The target is the toxin CcdB from Alphaproteobacteria.

Target sequence: MAQFDVYRNRNTASREAIPYFLLLQHEVIETRALRVVVPLVPLSRAELPISRLNPIFEIEERKFILSMLEIAGISTSFLGGDIVTSLSHRRDEIIAAVDFLVTGI

Starting antibody Fv, with heavy chain (HC) and light chain (LC) each numbered sequentially: VH: EVQLQQSGAELVRAGSSVKMSCKASGYTFTDYDMNWVKQRPGQGLEWIGYIYPDDGETKYNEKFKGKTTLTVDKSSSTAYMQLRSLTSEDSAVYFCARTNKELLSQAMDYWGQGTTLTVSS VL: DIQMTQTTSSLSASLGDRVTISCRASQDIRNYLNWYQQKPDGTVSLLIYYASRLQSGVPSRFSGSGSGTDYSLTISNLEQEDIATYFCQQGLRSPRTFGGGTKLEIK

Predicted structure:
């Protein structure tokens, strides 16, 4: 699971509201049970997006918002068996959103 | 200790079906994908597919769609693979192996001992 | 599909030698490369994951390297127990695919 890979959410209770997770955790940090992820949610679910905090991505021909406030450690068992896509080509936007969340800058 | 114990060798006639098992122990069965891998004598390894035991979601190698069916029994922590319309090309050793997503490359960290299938004409 | 190629199908070496087994992917697999050992009795075990990371319990004489499409497994100071066939495998996409294997014999 490399940083910025996108996985389907396998949790049946939440996968309608959260179809995908973005892996945010860097490969140098190996952990056993949990990985740090950010939900990718449908535009219709986005209540009050802040553009610097919530960049928009196209995944499987639909648009999703990176819900940075919902950053979490989740069990790797909730990540789909296949990598859907990688968002590494937009690394700078994702990191800027993390920086904004954490530092206000 | 993680263990994957596979069912014994099978000798079956061409045209019939066979179902083999892989019993898991030493870990939470529903948390890890179970893969199946084919090895013909003197040849390399072919990935057949995986099943996610929690909800039964499957992914198949296209070469094995229609040939194989993967299932699980969560109560016994056992994965099953059924092969149908057997031919001599199905004679092989079949492995089960779990994916560990905690490993970065989705590696298969534990393998069963293999089940030998011989298809007689 | 991503094809995995191990051009060397068999290899003979002496005890104590250093050997390198090569593996090439048909496209960039971003270090999603695993190495497996199959002993003569048929037992398969994971050696290396994510191109270069050693699985728990594997001796340190095993190491992996490479990136992109080109990867290698190195075995230093060969021991008798290293008689086996070595497979590379990509874990990036379905179908998961294996190299053809390299059989190691000790002369």
């Amino acid at each position: 699971m490399a940083q910025f890979d996108v996985y389907r959410n396998r949790n049946t209770a939440s996968r309608e509201a959260i179809p995908y997770f973005l892996l945010l955790q860097h490969e140098v940090i190996e952990t056993r049970a949990l990985r740090v992820v950010v939900p990718l949610v449908p535009l219709s679910r986005a209540e009050l997006p802040i553009s610097r905090l919530n960049p928009i991505f196209e995944i499987e021909e639909r648009k999703f918002i990176l819900s940075m406030l919902e950053i979490a450690g989740i069990s790797t068992s909730f990540l789909g068996g296949d990598i859907v896509t990688s968002l590494s080509h937009r690394r700078d936007e994702i990191i800027a959103a993390v920086d904004f969340l954490v530092t206000g800058i | 200790e993680v263990q994957l114990q596979q069912s014994g060798a099978e000798l079956v006639r061409a045209g019939s079906s066979v179902k083999m098992s892989c019993k898991a122990s030493g870990y939470t069965f529903t948390d890890y994908d179970m893969n199946w891998v084919k090895q013909r004598p003197g040849q390399g390894l072919e990935w057949i597919g995986y099943i996610y035991p929690d909800d039964g979601e499957t992914k198949y190698n296209e070469k094995f769609k229609g040939k194989t069916t993967l299932t699980v029994d969560k109560s016994s922590s056992t994965a099953y693979m059924q092969l149908r319309s057997l031919t001599s090309e199905d004679s092989a050793v079949y492995f089960c192996a779990r994916t560990n997503k905690e490993l970065l490359s989705q590696a298969m960290d534990y393998w069963g001992q293999g089940t030998t299938l011989t298809v007689s004409s | 599909d991503i094809q995995m190629t191990q051009t060397t199908s068999s290899l003979s070496a002496s005890l104590g030698d250093r050997v390198t087994i090569s593996c090439r992917a048909s496209q960039d697999i971003r270090n999603y490369l695993n190495w497996y050992q199959q002993k003569p009795d048929g037992t398969v075990s994971l050696l290396i994951y994510y191109a270069s990371r050693l699985q728990s319990g594997v001796p340190s004489r095993f190491s992996g390297s490479g990136s992109g499409t080109d990867y290698s497994l190195t075995i230093s100071n060969l021991e008798q127990e290293d008689i086996a066939t070595y497979f590379c495998q990509q874990g990036l996409r379905s179908p998961r695919t294996f190299g053809g294997g390299t059989k190691l014999e000790i002369k």

Every structure and binding outcome here comes from computation, with no experimental measurement behind it.

## Trial 1

What happens when the starting design, the first incumbent, receives HC D55E in CDR-H2 and LC Y32F in CDR-L1?

Prediction: Binding is essentially unchanged. HC E55 keeps the salt bridge to target R15. LC F32 still lies against target A2 and I83 and adds M1, but without a hydroxyl it loses the hydrogen bonds to D5 and the A2 backbone. HC Y52 also loses its bond to the target S77 backbone. Neither mutation is kept.

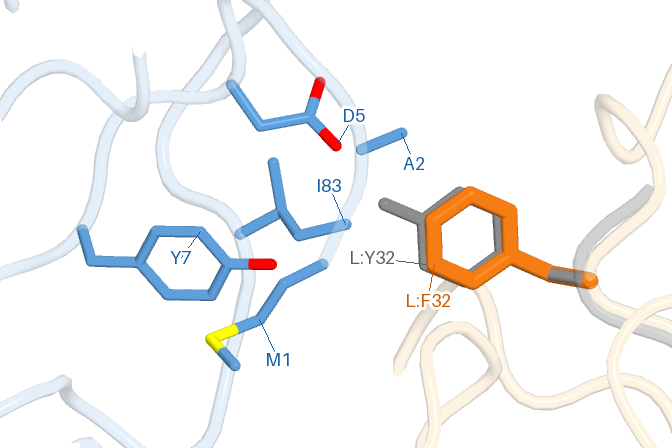
LC Y32F near target M1, A2, D5 and I83, with the old side chain gray, the new one orange and target residues blue. Only one of the repeated predictions is pictured each time, with dashes for its possible hydrogen bonds; the discussion ignores those that don't recur across predictions.

## Trial 2

How do HC D33Y in CDR-H1 and HC Q106T in CDR-H3 fare together?

Prediction: The pair is predicted to bind far worse, and the complex cannot be modelled reliably. In the incumbent, HC D33 forms a salt bridge with target R10, while HC Q106 only grazes Y7, G80, G81 and I83. Replacing a charge partner with a bulky ring is a plausible cause, though either mutation could be responsible.

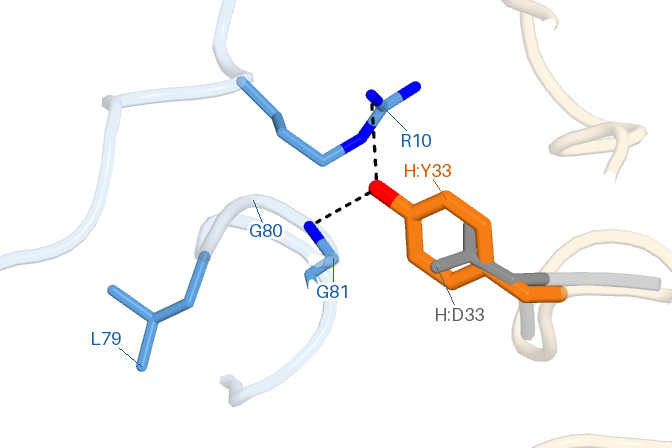
HC D33Y with target R10, L79, G80 and G81.

## Trial 3

What does HC Y52N do in CDR-H2?

Prediction: Predicted affinity decreases. HC Y52 rests against target R10 and hydrogen-bonds to the S77 backbone. Asparagine still touches R10 but gives up both that bond and the aromatic ring, so either loss might matter.

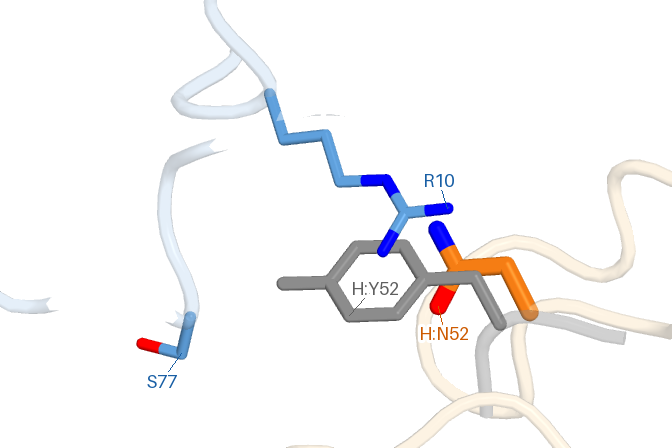
HC Y52N with target R10 and S77.

## Trial 4

What follows from HC K101R and HC L104F, both in CDR-H3?

Prediction: The predicted effect is negative. HC R101 adds hydrogen bonds to the backbone of target L79 and G80 but, like lysine, puts positive charge near R10. HC F104 keeps the backbone bond to target M1 and the contact with E27, and spreads onto E30 and R35. Meanwhile LC Y32 gains a bond to the M1 backbone and LC Y49 loses its bond to E30. The added contacts bring no predicted gain, perhaps because larger side chains disturb the fit.

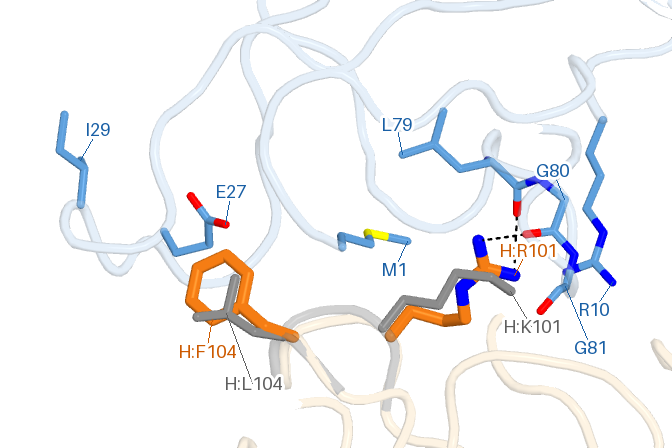
HC K101R and L104F with target M1, R10, E27, L79 and G80.

## Trial 5

What is the effect of HC Y52F?

Prediction: Predicted affinity stays about level, and the incumbent stands. Phenylalanine loses the hydrogen bond to target S77 but keeps a ring against R10. Set beside HC Y52N, this suggests that the ring, a good surface for arginine's flat charged group, matters more than the hydroxyl.

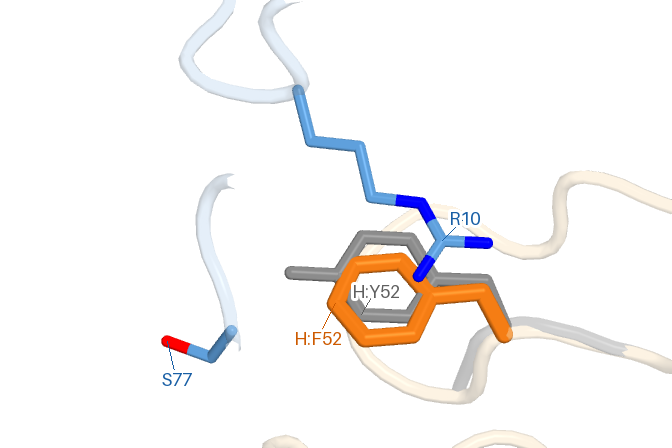
HC Y52F with target R10 and S77.

## Trial 6

What if HC Y52T is combined with LC Y50N in CDR-L2?

Prediction: This design is predicted to bind much more weakly, and no dependable binding arrangement emerges. The mutations remove the ring beside target R10 and the tyrosine that lies against and hydrogen-bonds to target E27. Small polar residues probably cannot replace those surfaces, but the two effects are not separated.

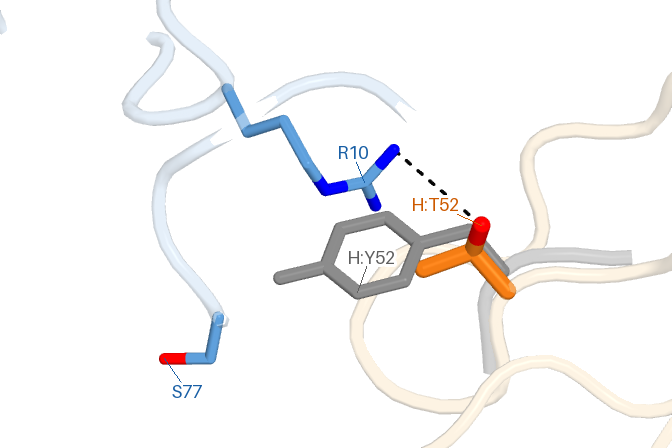
HC Y52T with target R10 and S77.

## Trial 7

How does HC D31T in CDR-H1 compare with the incumbent?

Prediction: It is predicted to bind about equally well and is not adopted. Both aspartate and threonine sit against S77 in a target helix, so this contact appears not to need a negative charge.

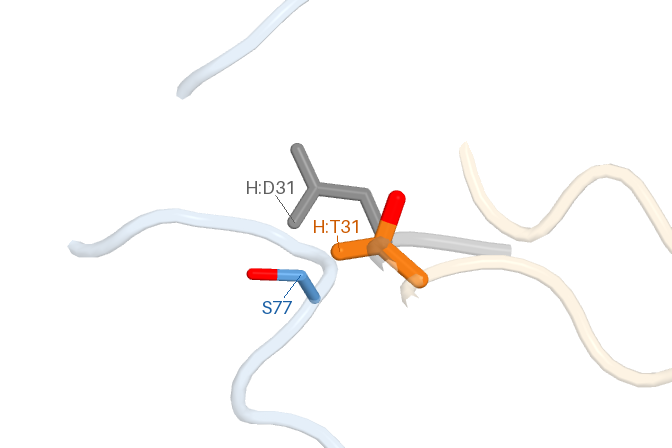
HC D31T with target S77.

## Trial 8

What comes of HC K59F in CDR-H2?

Prediction: The mutation is predicted to weaken binding. Lysine forms a salt bridge with target D82, whereas phenylalanine only brushes it, and HC Y50 loses contact with target G81. The acidic loop residue seems better served by a positive partner here.

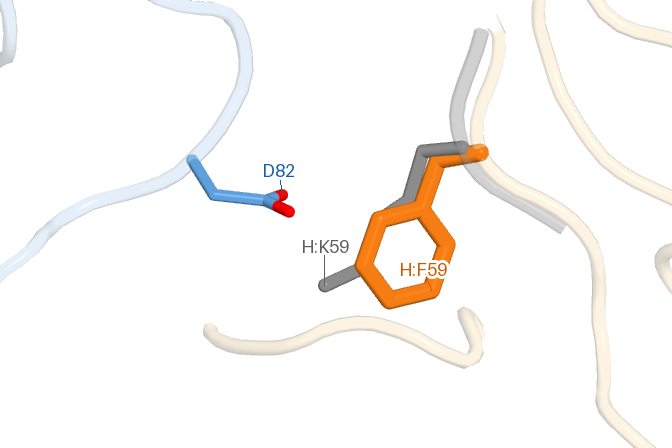
HC K59F with target D82.

## Trial 9

What does LC Y50W change?

Prediction: Predicted affinity increases, and this design becomes the incumbent. Tryptophan gives up the hydrogen bond to target E27 but stays against that residue and also reaches A2. Broader coverage by the larger ring probably outweighs the lost bond.

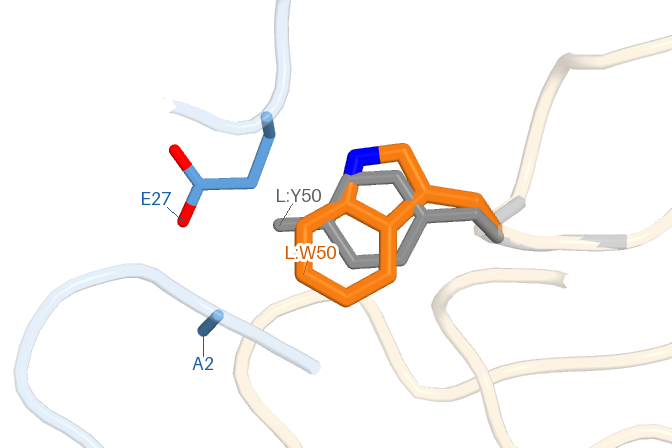
LC Y50W with target A2 and E27.

## Trial 10

What happens with HC Y50W in CDR-H2 and HC E102D in CDR-H3?

Prediction: The pair is predicted to strengthen binding, and both mutations join the incumbent. HC W50 keeps the contact with target G81 and now also rests against and hydrogen-bonds to D82. HC D102 retains the contact with target R32 and the backbone bond to R35, while adding hydrogen bonds to T76 and the A33 backbone. HC K101 loses a bond to the target G80 backbone. The indole NH and the shorter acid both seem well placed, so neither gets sole credit.

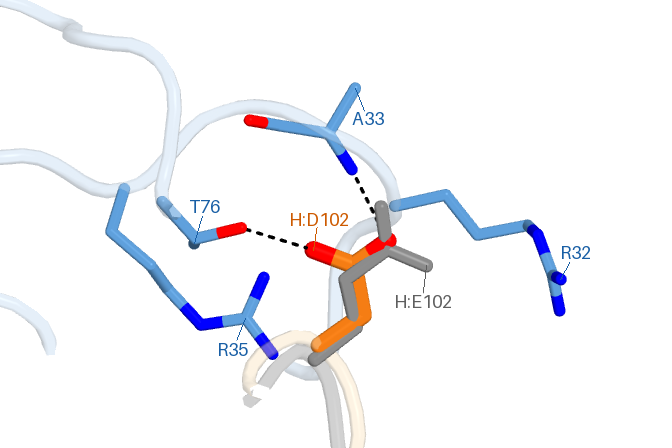
HC E102D with target R32, A33, R35 and T76.

## Trial 11

How does the incumbent respond to HC Y52N with LC Y32E?

Prediction: It is predicted to bind more weakly. HC N52 again lacks the ring and the bond to target S77. In this incumbent, LC Y32 covers target M1, A2 and I83 and hydrogen-bonds to D5 and the backbone of M1 and A2. Glutamate keeps only the M1 bond and brings negative charge near D5. HC W50 also loses target D82. HC Y52N was unfavorable alone, so the cost of the likely repulsion is uncertain.

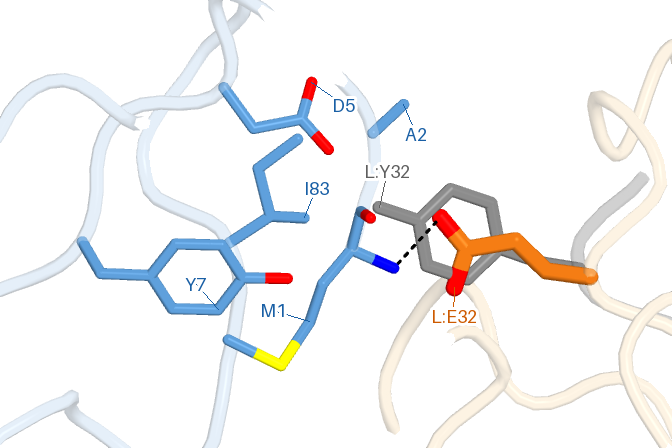
LC Y32E with target M1, A2, D5 and I83.

## Trial 12

What about HC L104I together with the framework mutation LC Y49L?

Prediction: Predicted affinity decreases sharply. HC I104 touches target M1 but loses leucine's backbone bond to it and the contact with E27. LC L49 makes no lasting contact, where tyrosine lay against and hydrogen-bonded to target E30. HC W50 and K101 also ease away from target D82 and L79, respectively. These modest swaps may loosen a wider area, though their shares are unknown.

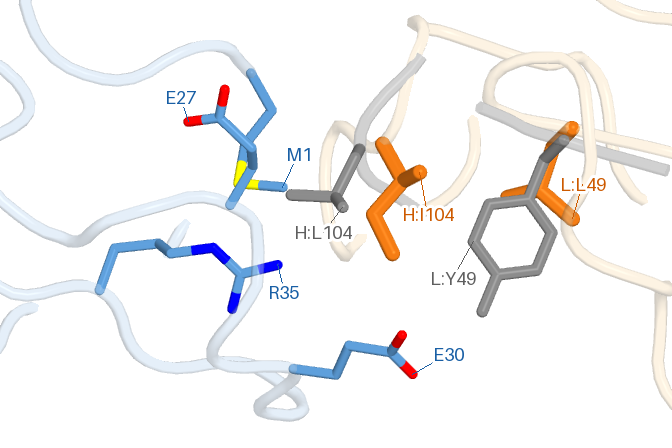
HC L104I and LC Y49L with target M1, E27, E30 and R35.

## Trial 13

What do HC Y52Q and HC D102N do together?

Prediction: Their predicted effect is negative. HC Q52 gains a hydrogen bond to target R10 but loses the ring and the S77 bond. HC N102 keeps the bonds to target T76 and R35, trading the A33 backbone bond for one to the R32 backbone. HC W50 loses target D82. The missing ring, or the missing negative charge near target R32 and R35, could explain the result.

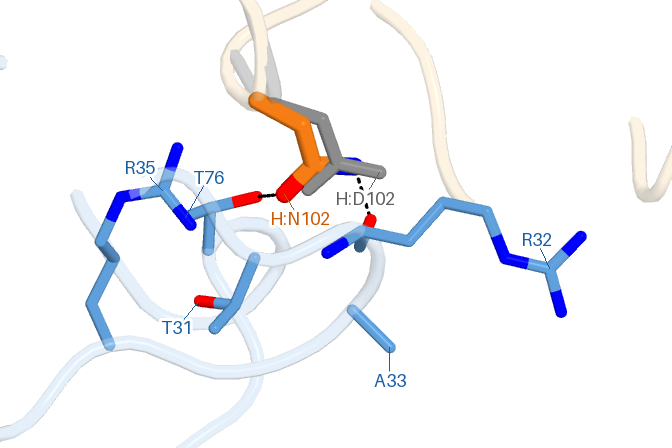
HC D102N with target R32, A33, R35 and T76.

## Trial 14

What results from pairing HC Y52F with HC Q106H?

Prediction: This design is predicted to bind more tightly and takes over as incumbent. HC F52 stays against target R10 without the S77 bond. Where glutamine made only glancing contact, HC H106 settles against target Y7 and I83 and hydrogen-bonds to Y7. HC K101 gains contact with target T76 and a bond to the L79 backbone. Since HC Y52F alone was neutral in an earlier background, histidine is the likelier source of the gain.

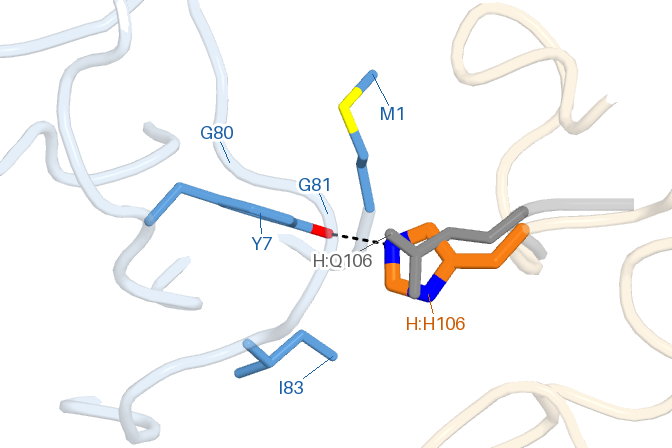
HC Q106H with target Y7, G80, G81 and I83.

## Trial 15

How do HC D33E and LC Y32L perform?

Prediction: They are predicted to weaken binding greatly. HC E33 preserves the salt bridge to target R10. LC L32, however, merely skims target I83, losing tyrosine's contacts with M1, A2 and D5. HC W50 loses target D82, and LC Y49 sits less closely against E30. The lost ring is a likely cause, although the longer acid may also shift the fit.

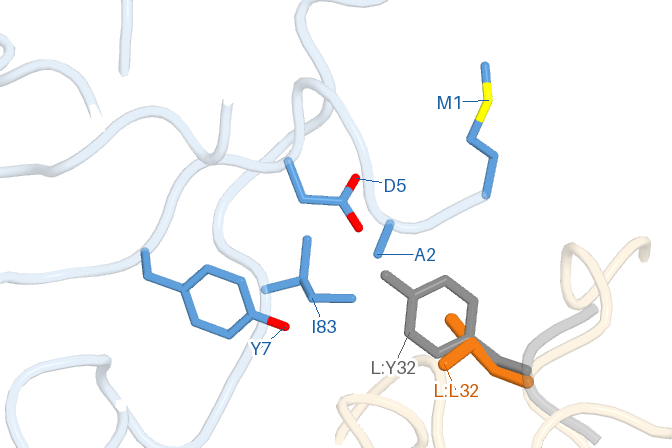
LC Y32L with target M1, A2, D5 and I83.

## Trial 16

What is the outcome of HC D31E with LC Y32R?

Prediction: The design is predicted to bind worse. HC E31 still touches target S77. LC R32 forms a salt bridge with target D5 but loses I83 and the bond to the A2 backbone. HC L104 loses its backbone bond to target M1, and HC W50 loses D82. Matching the charge of D5 apparently does not make up for these losses, though HC D31E may contribute.

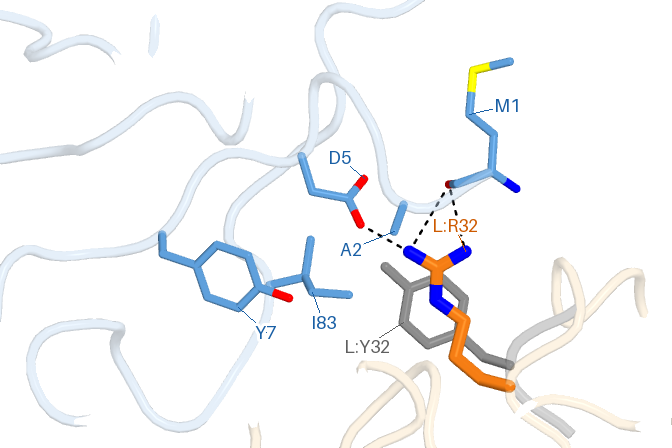
LC Y32R with target M1, A2, D5 and I83.

## Trial 17

What does LC R30G do in CDR-L1?

Prediction: Predicted affinity decreases. Glycine makes a backbone hydrogen bond with target M1 but gives up the salt bridge to D5, on a target strand. The charge pair appears to be worth more, and glycine may also make the CDR too flexible.

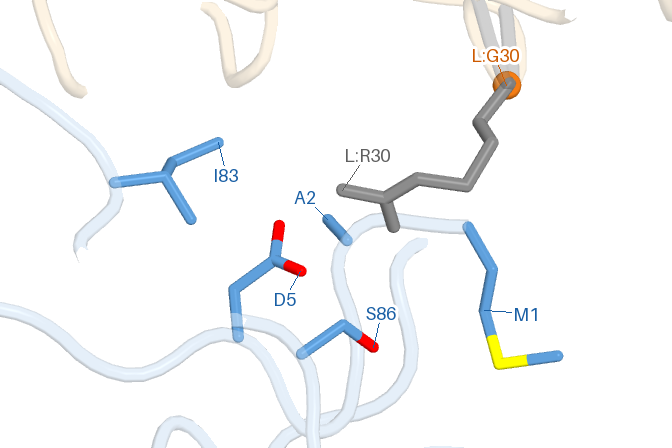
LC R30G with target M1, A2 and D5.

## Trial 18

What happens with HC F52W and, in CDR-H3, HC S105T?

Prediction: The predicted effect is negative. HC W52 lies against target R10 as phenylalanine does, and HC T105, like serine, scarcely meets M1. LC Y49 sits less closely against target E30, but the contacts offer no clear explanation.

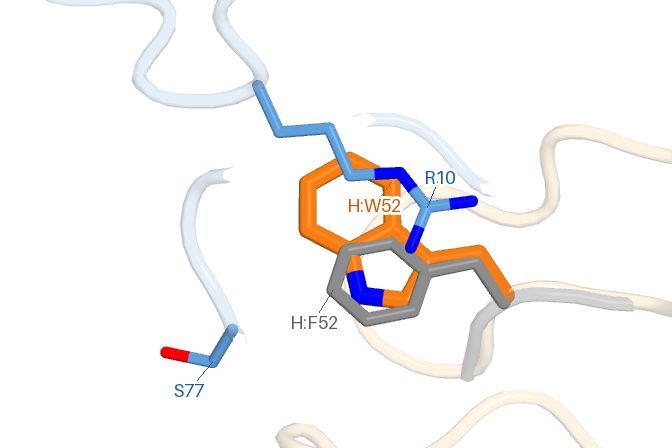
HC F52W with target R10 and S77.

## The final design

The best design is the incumbent from trial 14, predicted to bind far better than the start, with a confidently modelled interface. It carries HC Y50W, Y52F, E102D and Q106H, plus LC Y50W.

Final sequence: VH: EVQLQQSGAELVRAGSSVKMSCKASGYTFTDYDMNWVKQRPGQGLEWIGWIFPDDGETKYNEKFKGKTTLTVDKSSSTAYMQLRSLTSEDSAVYFCARTNKDLLSHAMDYWGQGTTLTVSS VL: DIQMTQTTSSLSASLGDRVTISCRASQDIRNYLNWYQQKPDGTVSLLIYWASRLQSGVPSRFSGSGSGTDYSLTISNLEQEDIATYFCQQGLRSPRTFGGGTKLEIK

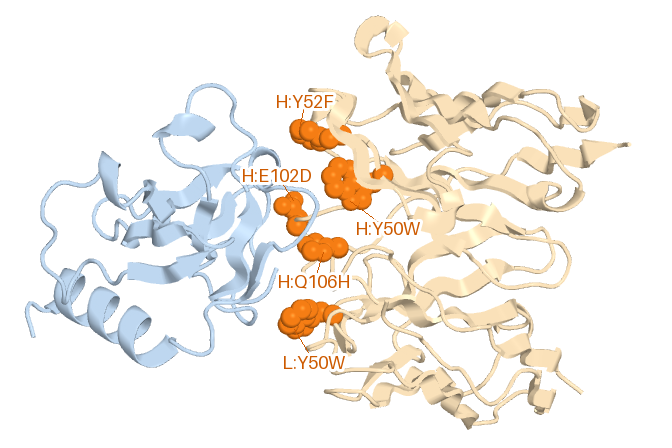
The final complex, with the target pale blue, the binder pale orange and side chains that differ from the start shown as orange spheres.

## What the predictions favor

The predictions favor a binder that answers CcdB's charged residues with opposite charges. HC K59 and LC R96 pair with target D82, LC R30 with D5, and LC R53 with E30. Acids at HC 33 and 57 meet target R10, and another at HC 55 meets R15. Among these, only HC K59 and LC R30 are mutated alone, and removing either charge lowers predicted affinity.

Aromatic side chains are favored around these pairs: tyrosine or phenylalanine at HC 52 against target R10 and at LC 32 over A2 and I83, and tryptophan at LC 50 across A2 and E27. Evidence from paired mutations supports HC W50 at target G81 and D82, HC H106 at Y7 and I83, and HC D102 at R32, A33 and T76. It also favors retaining HC L104 beside target M1 and LC Y49 beside E30. HC 31 appears tolerant.

The predictions argue against small polar residues at HC 52, nonaromatic residues at LC 32, and assuming that extra bulk or an extra hydrogen bond will help. Here, keeping a well-fitting ring often seems to matter more than keeping its hydroxyl.